The surface this binder covered, on a methylated-DNA--[protein]-cysteine S-methyltransferase from Acidithiobacillus, comprised two arginine-rich helical stretches and the loops beside them. All structures and binding changes described here were computed, and none was checked by experiment.

Target sequence: MLNQALRWQLDRVTTPLGVMLLVSDAQNTLRALDWADSEARMLDRLRLLYGSDGVTLTSGTAPQPVRNGLEAYWAGDLNAVSAIPVETAGTAFQQAAWAWLRSIPPGETRSYQEQARGMERASAVRAVGRANGANPIGIVIPCHRVIGANGTLTGYAGGIERKRWLLRHEGGDF

Starting binder, a 65-residue minibinder: DEAYRIFRELQEKLDNGDLSVEEVLAELKKRVSKGEFEEFVKFLLEEAIDSKDKKAIKAYRKALQ

The binder's first helix ran past target Leu48 and Thr91. Its third helix stretched from Leu48 toward target Gly129 and Ala134, and the following loop met target Arg126, Arg130 and Thr154. Every swap below is in the binder and was made on the current lead, initially the starting design.

S51D replaced a serine in the third helix that rested against target Gly129. Under this swap, predicted affinity moved downward. No reliable bound arrangement emerged, perhaps because a charged carboxylate was hard to accommodate so close to the target's backbone.

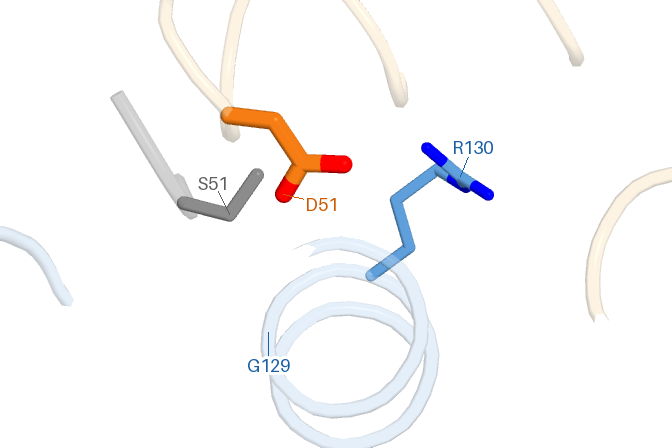
S51D is shown near target Gly129 and Arg130, with the old side chain gray, the new one orange and the target's residues blue. Dashes in these pictures mark polar contacts in a single prediction; the text follows the consensus of the predictions, so the two can differ.

F7I+D15L changed two residues in the first helix. Phe7 had lain against target Leu48, while Asp15 had hydrogen-bonded to target Thr91 and Arg121, touched Phe93 and formed a salt bridge with Arg130. With this variant, binding was expected to decrease relative to the current lead. The model could not place the binder with confidence. Leucine cannot supply aspartate's polar side-chain bonds, though either swap could have been responsible.

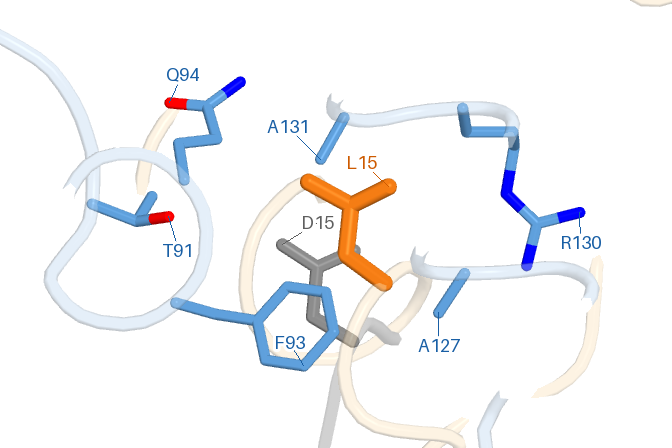
D15L is shown among target Thr91, Phe93 and Arg130.

F7G removed the ring that covered target Leu48. Adding it to the binder was predicted to make binding weaker. The complex became uncertain, plausibly because glycine both uncovers a hydrophobic neighbor and tends to destabilize a helix.

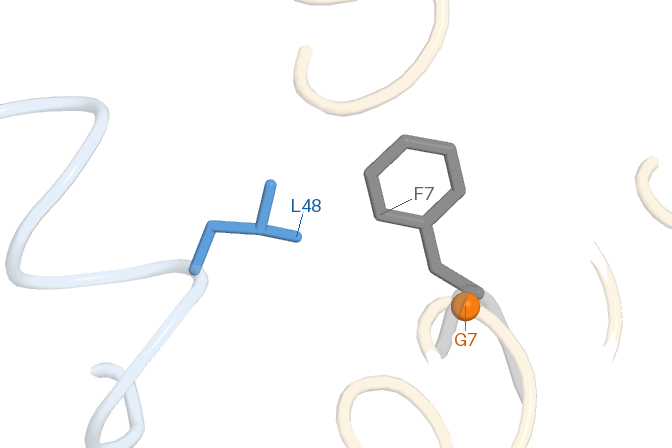
F7G is shown beside target Leu48.

D15E+K42R+D50N+S51G revisited Asp15, by target Thr91 and Arg130, and Ser51, by Gly129. It also changed Asp50, which touched target Ala157, and Lys42, which had no lasting contact. This variant's predicted affinity increased, and it became the current lead. Glu15 kept the hydrogen bond to Thr91 and the contact with Phe93 but lacked the Arg130 salt bridge. Asn50 settled against target Gly133, Gly51 only grazed Gly129 and Arg130, and Arg42 stayed unengaged. Binder Gln11 also reached Thr91. Less charge and bulk at positions 50 and 51 may have eased the fit, but no single swap could be credited.

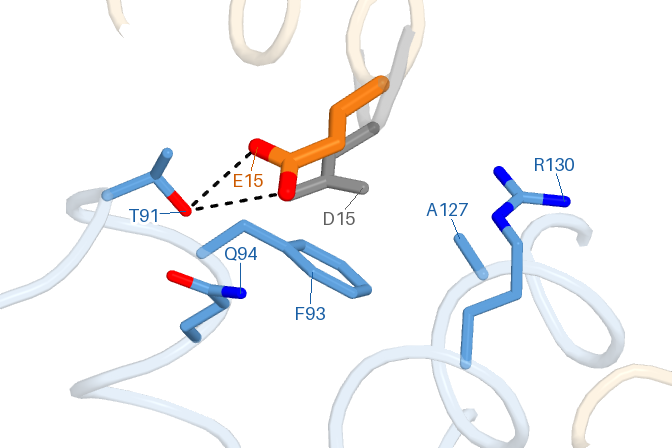
D15E is shown with target Thr91, Phe93 and Arg130.

Y4H+R8K altered Tyr4, which hydrogen-bonded to target Arg47 and touched Leu48 and Ser52, and Arg8, which bonded to the backbone of target Leu49. Due to these swaps, the modelled interaction was undermined. His4 lay against target Leu48 and Gly51, and Lys8 against Thr91. Both hydrogen bonds were gone, which may have contributed.

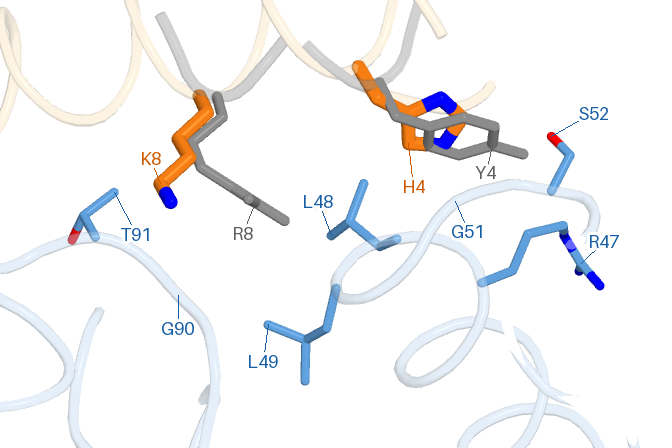
Y4H+R8K is shown with target Arg47, Leu48, Leu49 and Thr91.

F7V+E46W+A48D+G51T changed Phe7, on target Leu48, and Glu46, which touched target Arg41 and paired with Arg45. Ala48 and Gly51 had only brushed target Arg130, the latter also Gly129. Under these swaps, predicted affinity hardly moved, and the lead was kept. Val7 still reached Leu48, Trp46 lay on Arg41 without a salt bridge, Asp48 formed one with Arg130, and Thr51 met Gly129. Binder Asn50 shifted from target Gly133 to Gly155 and Tyr156, while binder Gln11 and Phe40 lost their contacts. Gains and losses may have cancelled.

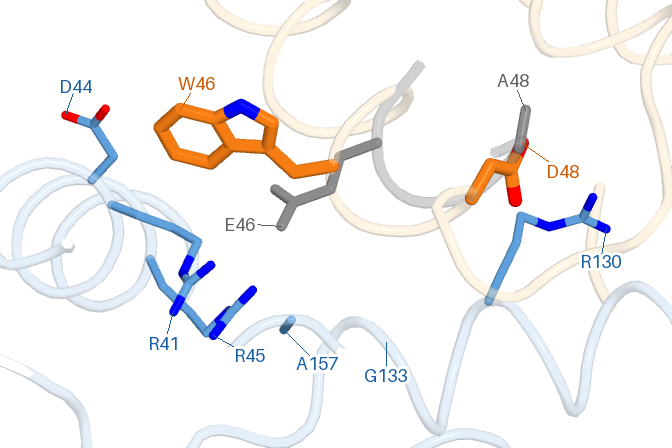
E46W+A48D is shown with target Arg41, Arg45 and Arg130.

E46R+E47L+K52R+D53A involved three acidic residues: Glu46, paired with target Arg45; Glu47, against Arg130 and Ala134; and Asp53, touching Arg126 and paired with Arg130. Lys52 had rested on target Thr154. For this variant, binding was expected to fall far below that of the current lead. No dependable complex was found. Removing three negative charges and adding a positive one probably suited this arginine-rich surface poorly.

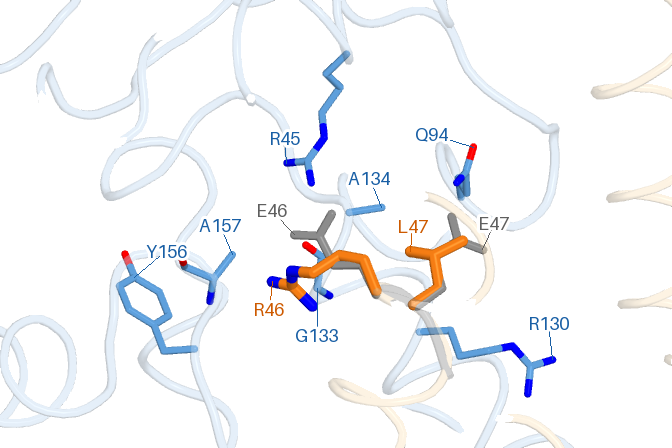
E46R+E47L is shown near target Arg45, Arg130 and Ala134, with the variant laid onto the earlier design's pose.

Y4T replaced the tyrosine spanning target Arg47, Leu48 and Ser52. Adding it was predicted to weaken binding. The binder's placement became uncertain. A short, branched threonine probably could not cover the same surface.

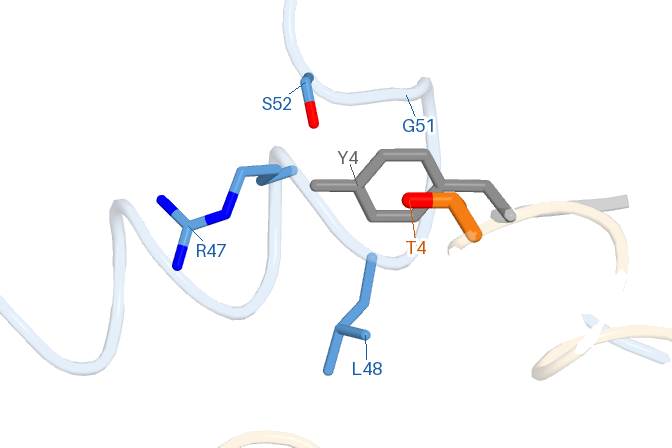
Y4T is shown with target Arg47, Leu48 and Ser52.

Y4Q exchanged that tyrosine, with its bond to target Arg47, for a flexible amide. The variant's computed affinity decreased. Gln4 touched only target Leu48, suggesting that it too covered less of this patch than the ring had.

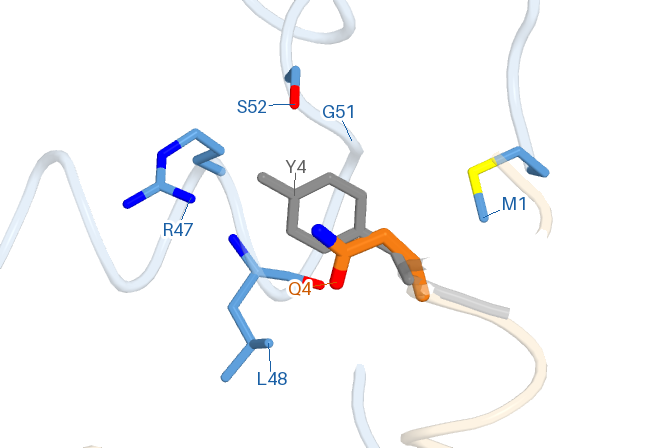
Y4Q is shown with target Arg47, Leu48 and Ser52.

F7Y+F43L changed two phenylalanines flanking target Leu48, of which Phe43 also touched target Asp44 and Arg45. Due to this pair, the predicted interaction was undermined. The model gave no trustworthy arrangement. An added hydroxyl or a smaller side chain could have disturbed the hydrophobic cluster, but their effects were not separated.

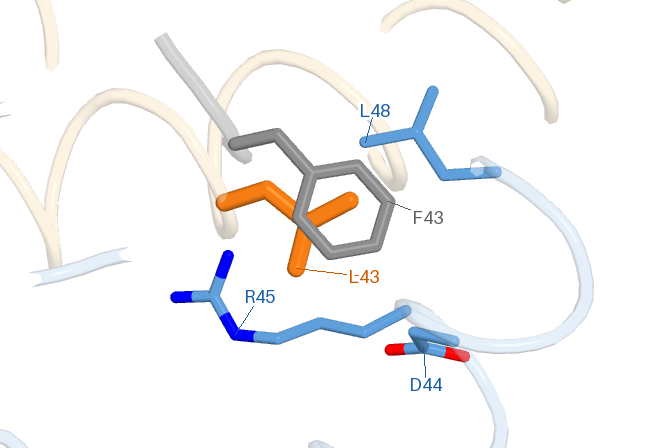
F43L is shown with target Asp44, Arg45 and Leu48.

E47K+N50D reversed the charge of Glu47, beside target Arg130 and Ala134, and restored aspartate in place of Asn50, on target Gly133. Under these swaps, predicted affinity moved sharply downward. The binder had no well-defined position. Repulsion between Lys47 and Arg130 is a plausible cause, although Asp50 may have contributed.

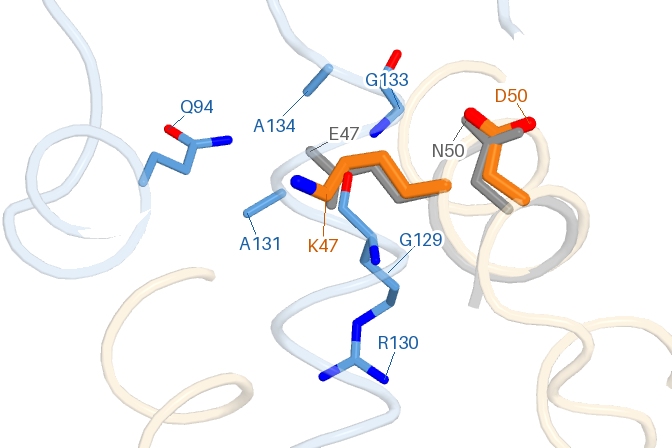
E47K+N50D is shown near target Arg130, Gly133 and Ala134, with the variant laid onto the earlier design's pose.

Y4R+E47N+G51A+I57T changed Tyr4, along target Arg47, Leu48 and Ser52; Glu47, on Arg130 and Ala134; and Gly51, just within reach of Gly129 and Arg130. Ile57 had no persistent target contact. With this variant, binding was expected to stay about level with the current lead, which was retained. Arg4 lay on target Leu48 and Gly51, and Asn47 hydrogen-bonded to target Arg45 while keeping Ala134. Ala51 pressed on Gly129 and Arg130, Thr57 remained unengaged, and binder Asn50 left target Gly133. Position 47 apparently tolerated a neutral polar residue, at least in this combination.

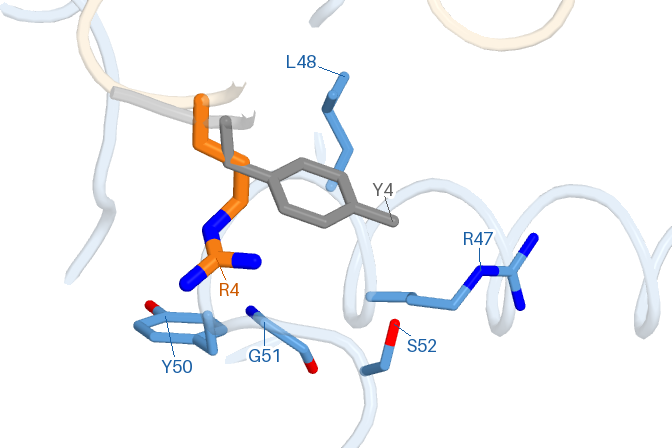
Y4R is shown with target Arg47, Leu48 and Gly51.

Y4R+A48S paired the same replacement of Tyr4, by target Arg47 and Leu48, with a swap of Ala48, which skimmed target Arg130. Adding both was predicted to make binding tighter, and this variant became the current lead. Arg4 again lay on target Leu48 and Gly51, Ser48 scarcely reached Arg130, and binder Glu39 lost its salt bridge to Arg47. These contacts did not explain the gain, particularly as His4 had touched the same residues as Arg4.

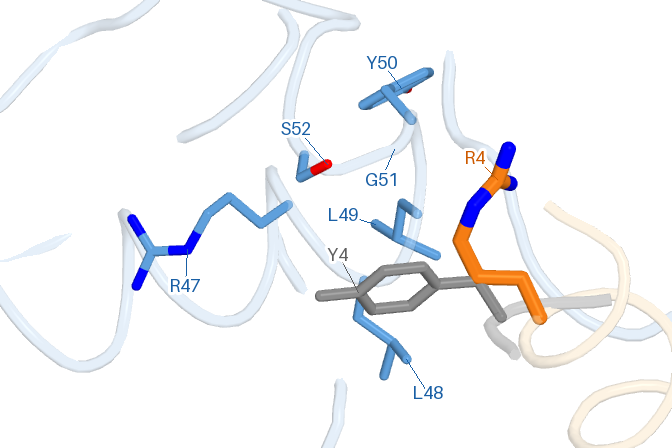
Y4R is shown beside target Leu48, Gly51 and Ser52.

K52G removed a loop lysine that lay against target Thr154 and hydrogen-bonded to its backbone. The variant's predicted affinity increased greatly, making it the current lead. Gly52 hardly met Thr154, but binder Asn50 now lay against target Tyr156 and formed a backbone-to-backbone hydrogen bond with it. Binder Leu14 gained contact with target Arg130, while binder Glu47 lost a bond to target Gln94. Glycine's small size and backbone freedom probably let the neighboring residues seat better, so a side chain's own contacts can be a poor guide to its worth.

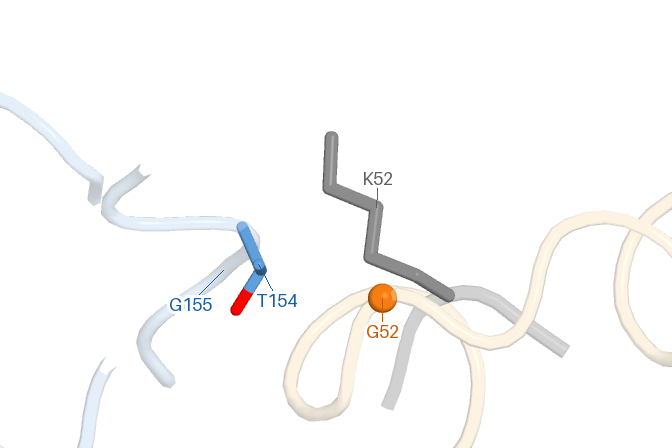
K52G is shown with target Thr154 and Gly155.

F7V+G52A shrank Phe7, on target Leu48, and added a methyl group to Gly52, at the edge of target Thr154. Due to these swaps, the modelled interaction was undermined. Val7 had no stable contact, and binder Gln11 left target Thr91. Ala52 touched Thr154, while binder Asp53 and Lys55 gained contact with target Arg130 and Arg126, respectively. Lost cover on Leu48 or a stiffer loop could account for the decline.

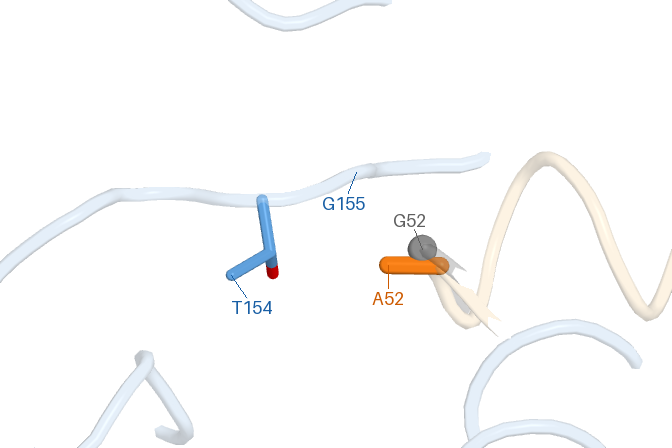
G52A is shown with target Thr154 and Gly155.

K55E reversed the charge of a fourth-helix lysine that only grazed target Arg126. Under this swap, predicted affinity was essentially unchanged, and the lead stood. Glu55 was just as peripheral, presumably too loosely placed for the opposite charge to help.

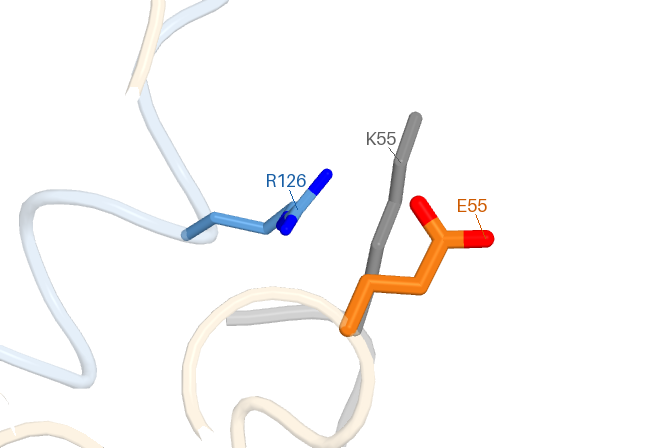
K55E is shown near target Arg126.

E12L+F43M+E47K+D53N changed Glu12, on target Thr91; Phe43, on Asp44, Arg45 and Leu48; Glu47, on Ala134; and Asp53, salt-bridged to Arg126 and Arg130. With this variant, binding was expected to decrease steeply relative to the current lead. No credible complex remained. As in the other large declines, Glu47 had been replaced and the binder made more positive, suggesting a charge mismatch, though no swap was isolated.

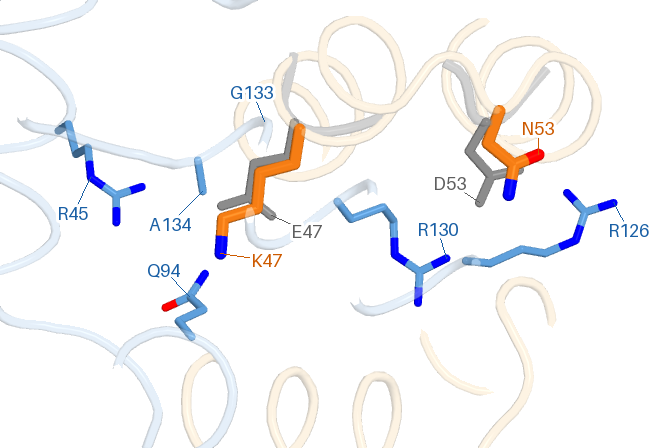
E47K+D53N is shown near target Arg126, Arg130 and Ala134, with the variant laid onto the earlier design's pose.

The best design overall was the K52G variant, carrying Y4R+D15E+K42R+A48S+D50N+S51G+K52G. It was predicted to bind far better than the starting binder, with a confidently modelled interface.

Final sequence: DEARRIFRELQEKLENGDLSVEEVLAELKKRVSKGEFEEFVRFLLEESINGGDKKAIKAYRKALQ

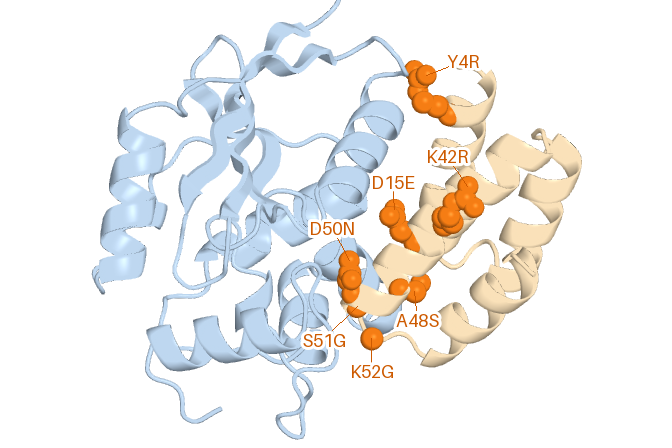
The final complex is shown with the target pale blue, the binder pale orange and the side chains that differ from the start as orange spheres.

For this target, the predictions favored hydrophobic cover around its Leu48, supplied by binder Phe7, Phe40 and Phe43, with arginine or tyrosine at position 4 rather than threonine or glutamine. They favored Glu15 bonding to target Thr91, and acidic residues at 46, 47 and 53 along the arginine-rich face, where Glu46 paired with target Arg41 and Asp53 with Arg126 and Arg130, although much of that evidence came from combined swaps. Near target Gly133 and Tyr156, they favored Asn50, a small uncharged residue at 51 and, most clearly, glycine at 52. They argued against stripping the side chain from position 7, placing aspartate at 51, and trading the central acidic residues for positive ones.